# Side-chain swaps in an antibody Fv against a Bacillaceae glutaredoxin

The starting design was an antibody Fv whose VH loops lay against strands and loops of its target, a Bacillaceae glutaredoxin, while its VL loops rested mainly on the helices. All structures and outcomes here were computed, and no binding was measured.

Target: MTEQNVVVYVSDNCSQCHELTAQLDRWGIEYTEKNISRHKAYTQEMQSHDIYGTPAVFINDYKILGFQKQRLRDALMVKGGRSVFQEKQPFFKKQ

Starting design: VH: EVQLVQSGAEVKKPGASVKVSCKASGYTFTIYSIHWVRQAPGQGLEWIGGIRTNTGKTFYRRKFQGRVTMTADTSTSTVYMELSSLRSEDTAVYYCARRYSIFSFYFGYWGQGTLVTVSS VL: DVQVTQSPSSLSASVGDRVTITCRSSQSDDLLLGLNALSWYLHKPGKAPQLLIYEASKRASGVPDRFSGSGSGTDFTLTISSLQPEDFATYYCQQSYRRKATFGQGTKVEIK

Structure prediction before any mutation:
Amino acid sequence: MTEQNVVVYVSDNCSQCHELTAQLDRWGIEYTEKNISRHKAYTQEMQSHDIYGTPAVFINDYKILGFQKQRLRDALMVKGGRSVFQEKQPFFKKQ
Amino acid sequence: EVQLVQSGAEVKKPGASVKVSCKASGYTFTIYSIHWVRQAPGQGLEWIGGIRTNTGKTFYRRKFQGRVTMTADTSTSTVYMELSSLRSEDTAVYYCARRYSIFSFYFGYWGQGTLVTVSS
Amino acid sequence: DVQVTQSPSSLSASVGDRVTITCRSSQSDDLLLGLNALSWYLHKPGKAPQLLIYEASKRASGVPDRFSGSGSGTDFTLTISSLQPEDFATYYCQQSYRRKATFGQGTKVEIK
């Protein structure tokens, strides 16, 4: 069993970042927020995964660029144990 | 094993402040928010608020806004709750609690409780 | 703010009785995955609360199968099919909404 983690990369003055984190909050999801405007190391960290803009969401190894509400919901449903196989590591889409 | 260990009982006078600690272990501290729930004698459970430990962002019940401050120290995996301008009705057992999972807002892990008594 | 009302506030019962406690919230949850954001806790004096039911109907680890939860939207029920001596306690439902939690006022289950 691997420890589940949701990481969100955000930047200052980013309306889609605010919409995304507001939606995660409404869904009651715990997430680690990393602000690239305030920490240069987070920009390098994000770019090491071939991601060059915010917001970006990592659900473990699965990445979603921008605020894609339905993709985010679908990915979180699999990780949230809605699958018949409960707690199984779900499909990850690496990009 | 997830554990939350709280600081010991406190006796305070009206108008004072109290600061209760909650030391977490057995999991990655920054992944989960920590919440505080109290129970006054003869009363039900009352959620006070919570803190996202990775950012320090707080969420307080409006009743406590302005009197409560929560902080997190990631180097010691400890959350603190400070309640100011104490009144006799703040006498209660205070619990820290962690969510059961990152996907569900339920408290699966609880500290042992800290009795705070406010009396003249 | 979400308001959560339990019924009854207290009840008296005997070992072996079927006990039903209801919880009504002023707001339907809007949590991820269509999950019902309602949980039930058992609380005894001098001990920390214990999670019994999460996501309206799922038993937490180690909770006996005599405890069951049901309901959706704004109306939820906790049922104890055959009350045992250790089940005399106060029960709370808890709803979450927008990262804030609200407990019901509690239902004290006392020995008759």
């Amino acid at each position: 069993m691997t420890e589940q983690n949701v990481v969100v990369y955000v930047s200052d003055n980013c309306s889609q970042c605010h919409e995304l984190t507001a939606q995660l909050d409404r869904w009651g999801i715990e997430y680690t927020e990393k602000n690239i405007s305030r920490h240069k190391a987070y920009t390098q960290e994000m770019q090491s995964h071939d991601i060059y803009g915010t917001p970006a969401v990592f659900i473990n190894d699965y990445k979603i660029l921008g605020f894609q509400k339905q993709r985010l919901r679908d990915a979180l449903m699999v990780k949230g144990g809605r699958s018949v196989f409960q707690e199984k590591q779900p499909f990850f889409k690496k990009q | 094993e997830v554990q939350l260990v709280q600081s010991g009982a406190e006796v305070k006078k009206p108008g004072a402040s109290v600061k209760v600690s909650c030391k977490a272990s057995g999991y990655t501290f920054t992944i989960y928010s920590i919440h505080w729930v109290r129970q006054a004698p003869g009363q039900g459970l009352e959620w006070i608020g919570g803190i996202r430990t990775n950012t320090g962002k707080t969420f307080y019940r409006r009743k406590f806004q302005g009197r409560v401050t929560m902080t997190a120290d990631t180097s010691t995996s400890t959350v603190y709750m400070e309640l100011s301008s104490l009144r006799s009705e703040d006498t209660a057992v205070y619990y820290c609690a962690r969510r059961y999972s990152i996907f569900s807002f339920y408290f699966g892990y609880w500290g042992q409780g800290t009795l705070v008594t406010v009396s003249s | 703010d979400v308001q959560v009302t339990q019924s009854p506030s207290s009840l008296s019962a005997s070992v072996g009785d079927r006990v039903t406690i209801t919880c009504r919230s002023s707001q339907s949850d809007d949590l991820l995955l269509g999950l019902n954001a309602l949980s039930w806790y058992l609380h005894k004096p001098g001990k920390a609360p214990q999670l019994l039911i999460y996501e309206a109907s799922k038993r937490a680890s180690g909770v006996p199968d005599r405890f069951s939860g049901s309901g959706s939207g704004t109306d939820f029920t906790l049922t104890i099919s055959s009350l045992q001596p250790e089940d005399f306690a106060t029960y709370y439902c808890q709803q979450s909404y927008r990262r804030k939690a609200t407990f019901g006022q509690g239902t004290k289950v006392e020995i008759k």

Numbering is sequential along each chain. Binder residues carry VH or VL; all others belong to the target.

E30 lay among VH S33, VH R99 and VH I102, while D25 formed salt bridges with VH R52 and VL R99. Leucines of CDR-L1 covered W27, L76 and M77, with VH F103 alongside.

## Trial 1: VH N54P, VH T55P, VH R99L and VL R99Y

Prolines replaced VH N54, against T32, and VH T55, near E33. VH R99L and VL R99Y removed the arginines paired with E30 and D25. Computed against the starting design, the outcome was strongly negative for binding. The pose shifted and both salt bridges vanished, although VL Y99 hydrogen-bonded to E30. Lost charge or a proline-strained CDR-H2 could have been responsible.

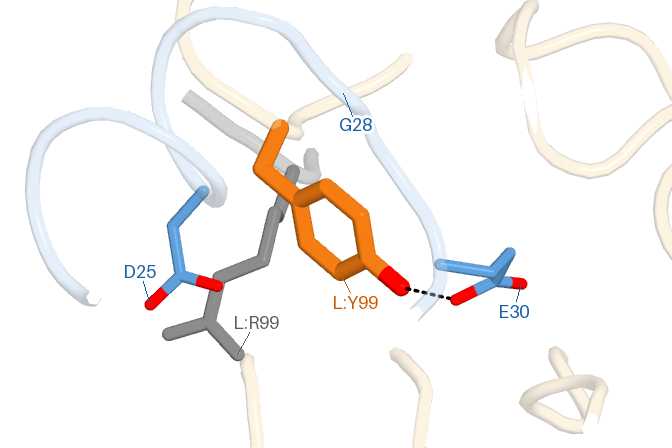
VL R99Y, with the old side chain gray, the new one orange, and target D25, G28 and E30 blue. The close-ups each come from a single predicted structure, whose polar contacts are dashed; the text follows the consensus of the predictions, so the two can differ.

## Trial 2: VH R52N

VH R52N shortened a CDR-H2 residue that paired with D25 and lay against Y31. The binder bearing it was predicted to underperform the starting design. Asparagine lost the salt bridge and only grazed Y31, suggesting that this position needed length, positive charge or both.

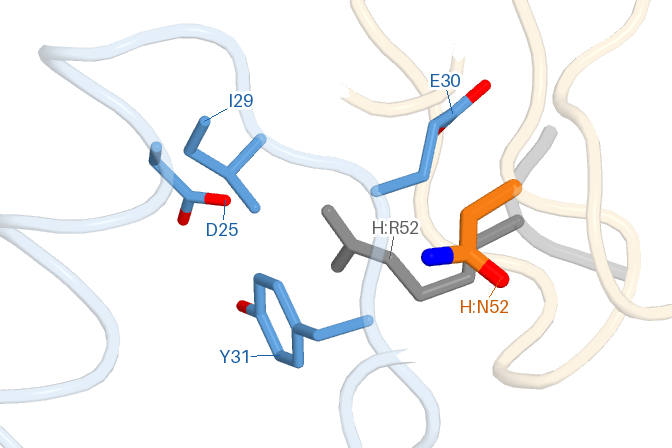
VH R52N beside target D25, I29, E30 and Y31.

## Trial 3: VH Y32T and VH I102F

Threonine replaced VH Y32, which brushed E3 and E30. Phenylalanine replaced VH I102, which touched Q4 and N5 and bonded backbone to backbone with E30. The pair probably impaired binding severely, according to the prediction. No reliable pose emerged; the aromatic ring may have been too bulky, but neither swap was tested alone.

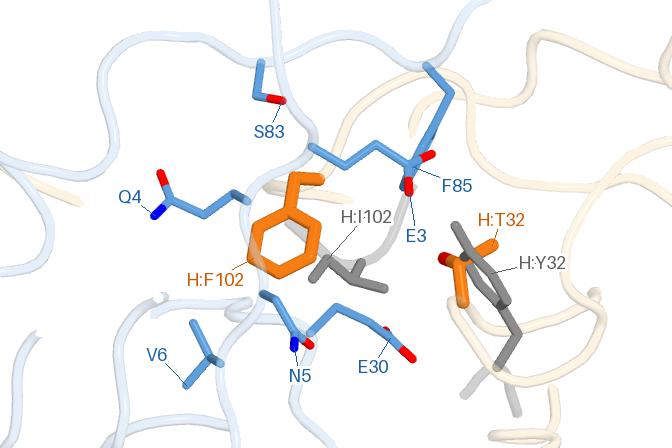
VH I102F and VH Y32T with target E3, Q4, N5 and E30.

## Trial 4: VH N54R and VL R99K

VH N54R lengthened the residue against T32, and VL R99K changed a salt-bridge partner of D25. The computed effect on binding, relative to the start, was strongly negative. Both contacts survived, but the pose moved, parting VH I31 from N5 and VL L32 from L76. The local contacts did not explain so large a drop.

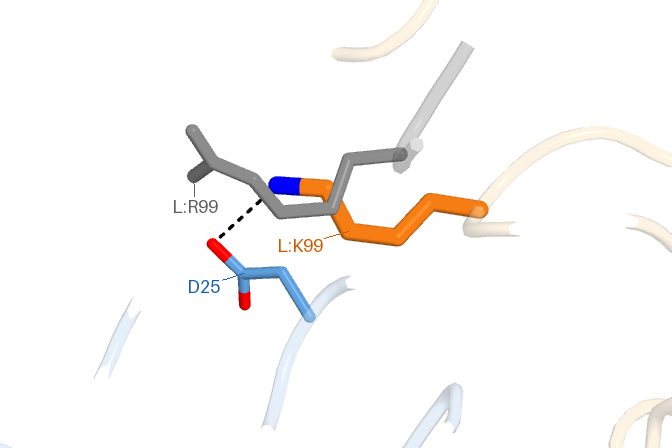
VL R99K beside target D25.

## Trial 5: VH S33R and VL L35Q

Arginine replaced VH S33, which hydrogen-bonded to E30, and glutamine replaced VL L35, which leaned on R82. This binder fell far short of the starting design in predicted binding. Its placement was uncertain. Arginine might have overfilled a space suited to serine, though losing the leucine could also have mattered.

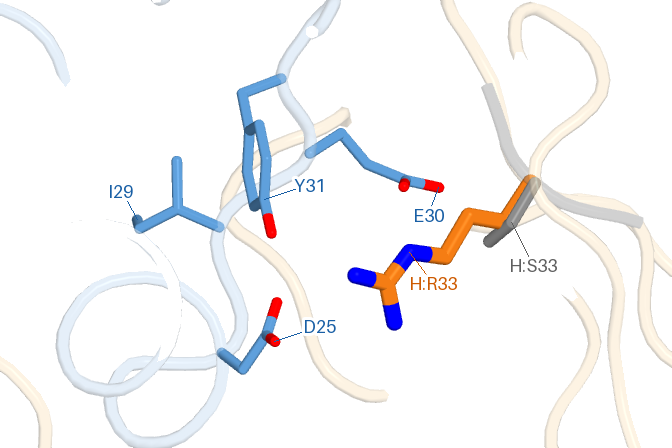
VH S33R, overlaid on the earlier pose, near target D25, I29, E30 and Y31.

## Trial 6: VH R99W

VH R99W removed a CDR-H3 arginine that paired with E30 and hydrogen-bonded to the G28 backbone. As modelled, it probably made little difference to binding, so the starting design was kept. Tryptophan lay against E30 and VH S104 took up hydrogen bonding to G28, while VH I102 and VH F103 lost some packing. This salt bridge appeared replaceable.

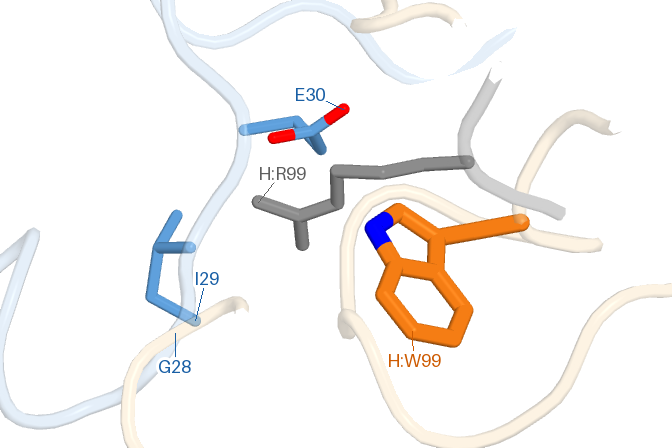
VH R99W beside target G28, I29 and E30.

## Trial 7: VH I31R

VH I31R put a charge where isoleucine had rested on E3 and N5. Computed against the starting design, binding was flat, and the swap was dropped. Arginine gained a salt bridge and a hydrogen bond with E3, but VH T28 lost its backbone bond to that residue, perhaps cancelling the gain.

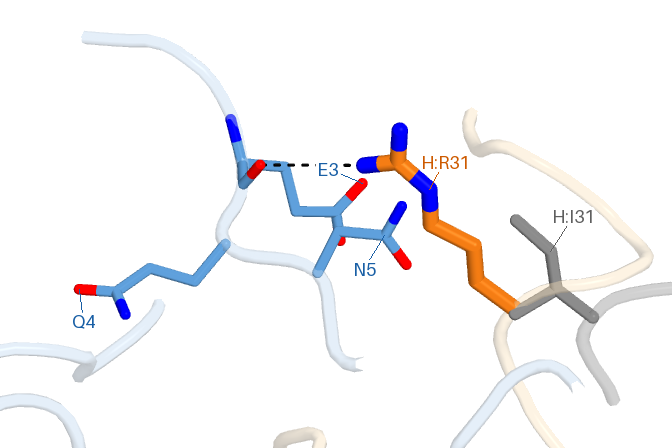
VH I31R beside target E3, Q4 and N5.

## Trial 8: VH I31Q and VH R52K

Glutamine replaced VH I31, against E3 and N5, and lysine replaced VH R52, the partner of D25 and Y31. This binder was predicted to perform like the starting design, which was retained. Glutamine made only glancing contacts. Lysine lost D25 but held Y31 and bonded to its backbone, so a long, positive side chain seemed sufficient without that salt bridge.

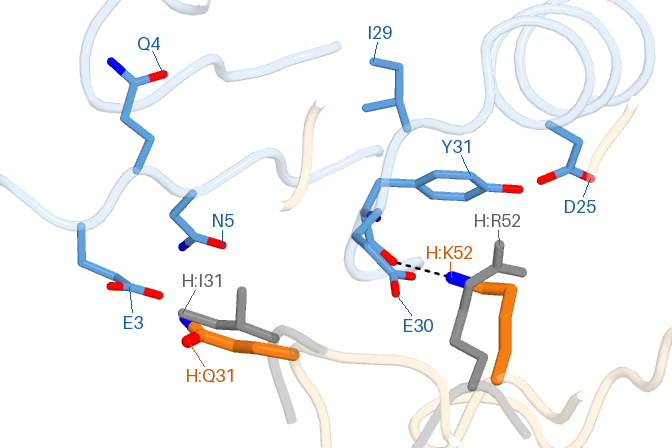
VH R52K and VH I31Q with target E3, N5, D25 and Y31.

## Trial 9: VH I31L, VH R52N, VH G108D and VL D30P

VH I31L altered the contact with E3 and N5, and VH R52N that with D25 and Y31. VH G108D changed a residue without a steady target partner, and VL D30P one that skimmed R26 and W27. Together they probably weakened binding greatly, by the prediction. No dependable pose was found. VH R52N had been unfavorable alone, and the others may have disturbed the loops.

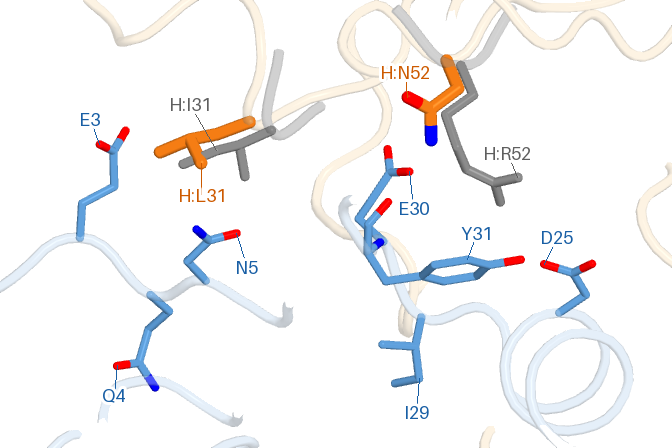
VH I31L and VH R52N, overlaid on the earlier pose, near target E3, N5, D25 and Y31.

## Trial 10: VH R99K and VL L33M

Lysine replaced VH R99, which held G28 and E30, and methionine replaced VL L33, which touched M77. Computed against the start, the outcome was positive for binding, and this became the best design so far. Lysine kept the arginine's contacts. In a shifted pose, methionine also reached W27, while VL L32 left L76. Better nonpolar packing may have helped, but neither swap was isolated.

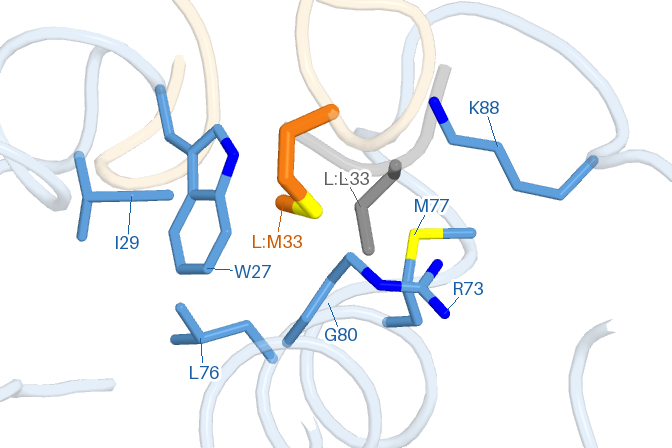
VL L33M among target W27, R73, L76 and M77.

## Trial 11: VH I102L and VL A37F

VH I102L moved the branch point of the side chain against Q4, N5 and E30; VL A37F enlarged a CDR-L1 residue with no lasting target contact. This binder was predicted to trail the best design so far by a wide margin. It could not be placed reliably. Either losing β-branching or crowding CDR-L1 might have distorted a loop.

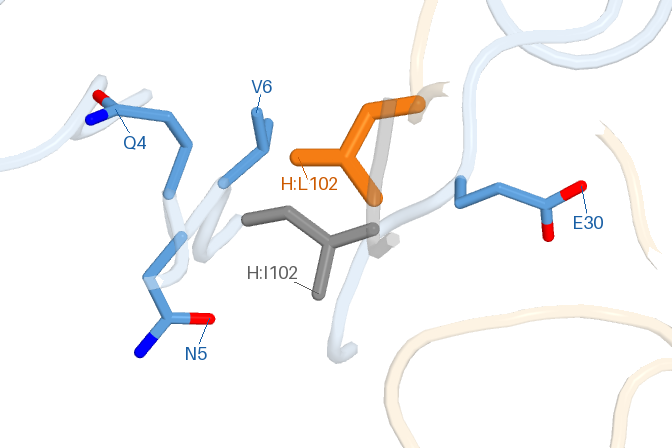
VH I102L with target Q4, N5, V6 and E30.

## Trial 12: VH T28Y, VH F103L, VL E55Y and VL R98H

VH T28Y replaced a hydrogen-bond partner of E3, and VH F103L a ring touching Q4, I29, L76, K79 and G80. VL E55Y and VL R98H changed residues beside R82 and R26, respectively. In the model, the set probably impaired binding. The pose moved, neither tyrosine held the target, and histidine stayed against R26. Leucine touched only L76 and V84, so reduced packing and lost E3 bonds were plausible causes.

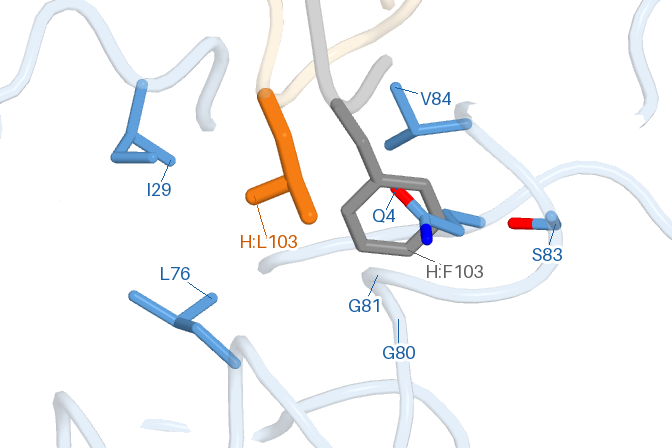
VH F103L among target Q4, I29, L76, G80 and V84.

## Trial 13: VH Y32L, VH N54D, VH T55P and VH I102T

VH Y32L and VH I102T changed residues against E30, the latter also touching Q4 and N5. VH N54D and VH T55P changed those along T32 and E33. Against the best design so far, the computed outcome was strongly negative for binding. The Fv shifted, gaining E87 and F91, but CDR-H2 loosened and VH T28 released E3. Although VH L32 and VH T102 still touched E30, the new contacts apparently did not repay those lost.

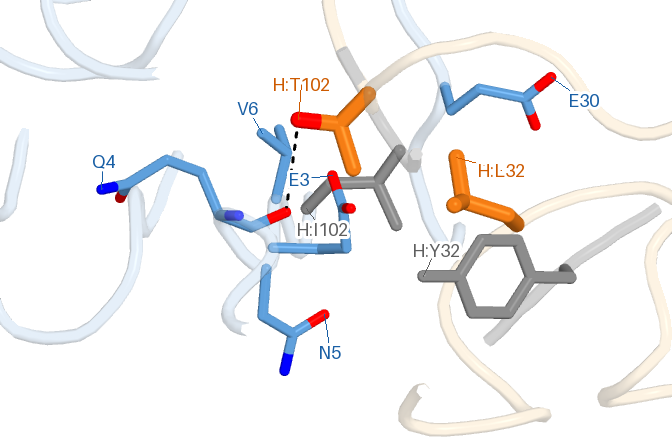
VH I102T and VH Y32L with target E3, Q4, N5 and E30.

## Trial 14: VL R98G

VL R98G removed a CDR-L3 side chain pressed against the likewise positive R26. The binder bearing it was predicted to outperform the best design so far, and the swap was carried forward. Glycine only brushed D25, R26 and G28. As the pose adjusted, VH F103 gained a backbone hydrogen bond to R82 and VH K99 lost its hold on G28 and E30. Relief of charge repulsion was the likely benefit.

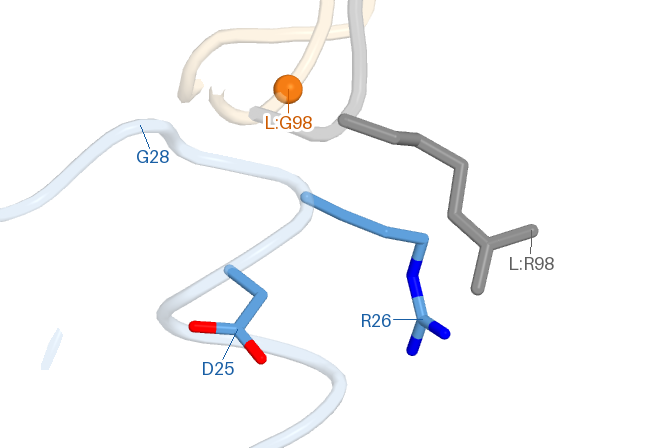
VL R98G beside target D25, R26 and G28.

## Trial 15: VH K99R

VH K99R restored arginine where lysine now scarcely reached E30. It probably left binding unchanged, according to the prediction, and lysine stayed. Arginine recovered the G28 hydrogen bond and E30 salt bridge, but in the shifted pose VH R52 lost its own bridge to E30 and VH F103 its bond to R82. The exchanges seemed to balance.

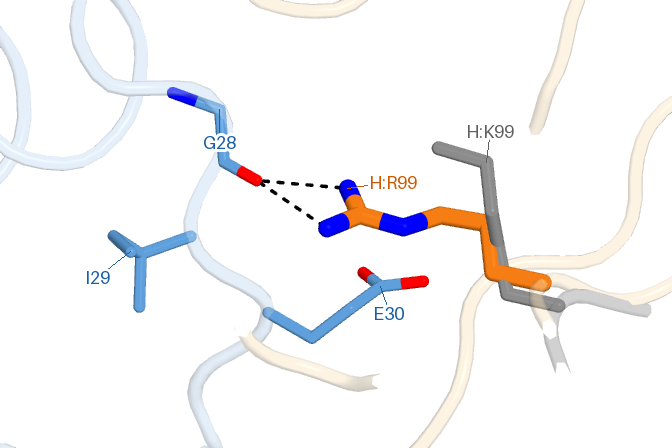
VH K99R near target G28, I29 and E30, with the old binder overlaid on the new pose.

## Trial 16: VH I102V, VH Y106E, VL M33L and VL R99M

VH I102V trimmed the residue against Q4, N5, V6 and E30, while VH Y106E changed one without steady target contact. VL M33L restored leucine amid W27, I29, R73, L76 and M77, and VL R99M replaced a salt-bridge partner of D25. Computed against the best design so far, the outcome was positive for binding, and all four were kept.

Valine retained Q4 and E30, leucine kept most of its predecessor's contacts, and glutamate found no steady partner. VL M99 lay against D25 and G28, while VH K57 paired with D25 and VH F59 packed against it. This reorganization may have helped, though no single swap could be credited.

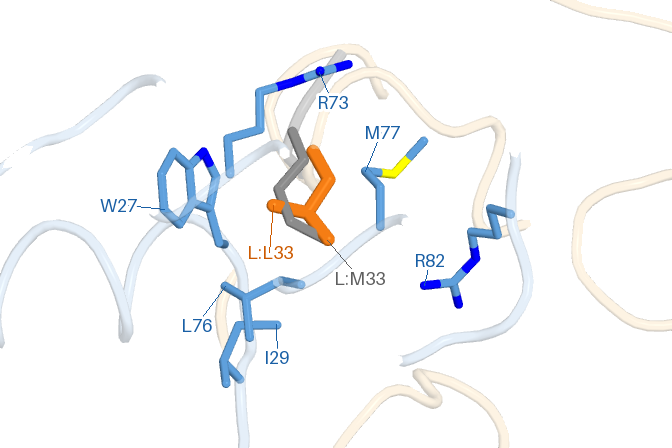
VL M33L among target W27, R73, L76 and M77.

## Trial 17: VH I31E, VH Y32F, VH R52E and VL E55D

Glutamates replaced VH I31, against E3 and N5, and VH R52, now bridging D25 and E30. VH Y32F altered a ring against E30, and VL E55D shortened a partner of R82. As modelled, these swaps probably harmed binding greatly, and they were discarded. Aspartate kept the R82 salt bridge, but the pose shifted and phenylalanine only grazed E30. The glutamates sat near E3 and D25, making repulsion a likely cause.

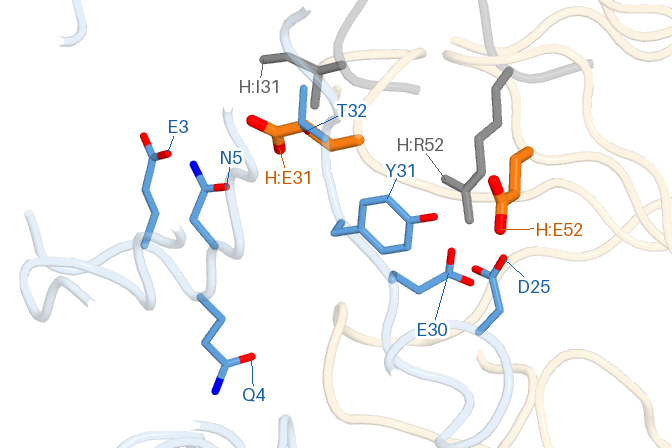
VH I31E and VH R52E with target E3, D25, E30 and Y31.

## The final design: VH R99K, VH I102V, VH Y106E, VL R98G and VL R99M

The best design overall came from trial 16. Its interface was modelled with confidence, and its predicted binding was far better than that of the start.

Final design: VH: EVQLVQSGAEVKKPGASVKVSCKASGYTFTIYSIHWVRQAPGQGLEWIGGIRTNTGKTFYRRKFQGRVTMTADTSTSTVYMELSSLRSEDTAVYYCARKYSVFSFEFGYWGQGTLVTVSS VL: DVQVTQSPSSLSASVGDRVTITCRSSQSDDLLLGLNALSWYLHKPGKAPQLLIYEASKRASGVPDRFSGSGSGTDFTLTISSLQPEDFATYYCQQSYGMKATFGQGTKVEIK

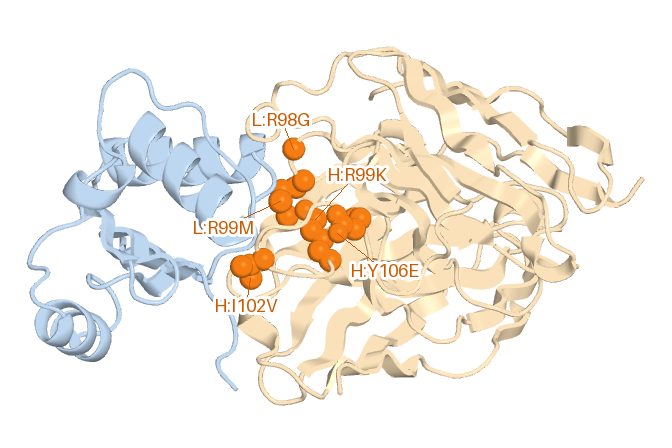
The final complex, with the target pale blue, the binder pale orange and side chains differing from the start as orange spheres.

## What this target wants from a binder

Around the acidic D25 and E30, the predictions favored a long, positive side chain at VH 52, supported by VH K57 and the small hydrogen-bond donor VH S33. VH 99 accepted arginine, lysine or tryptophan, and an added salt bridge was no guarantee of improvement. VH T28 and VH N54 supplied hydrogen bonds to E3 and E33.

The favored designs covered W27, L76 and M77 with nonpolar side chains: leucine at VL 32 and VL 35, leucine or methionine at VL 33, and phenylalanine at VH 103. They kept a nonpolar, β-branched residue at VH 102, although that position never changed alone.

Single swaps argued against arginine at VL 98, beside R26, and against shortening VH 52 to asparagine. Combined swaps suggested, less firmly, avoiding acidic residues facing E3 or D25, prolines in CDR-H2, and added bulk at VH 33 or VH 102.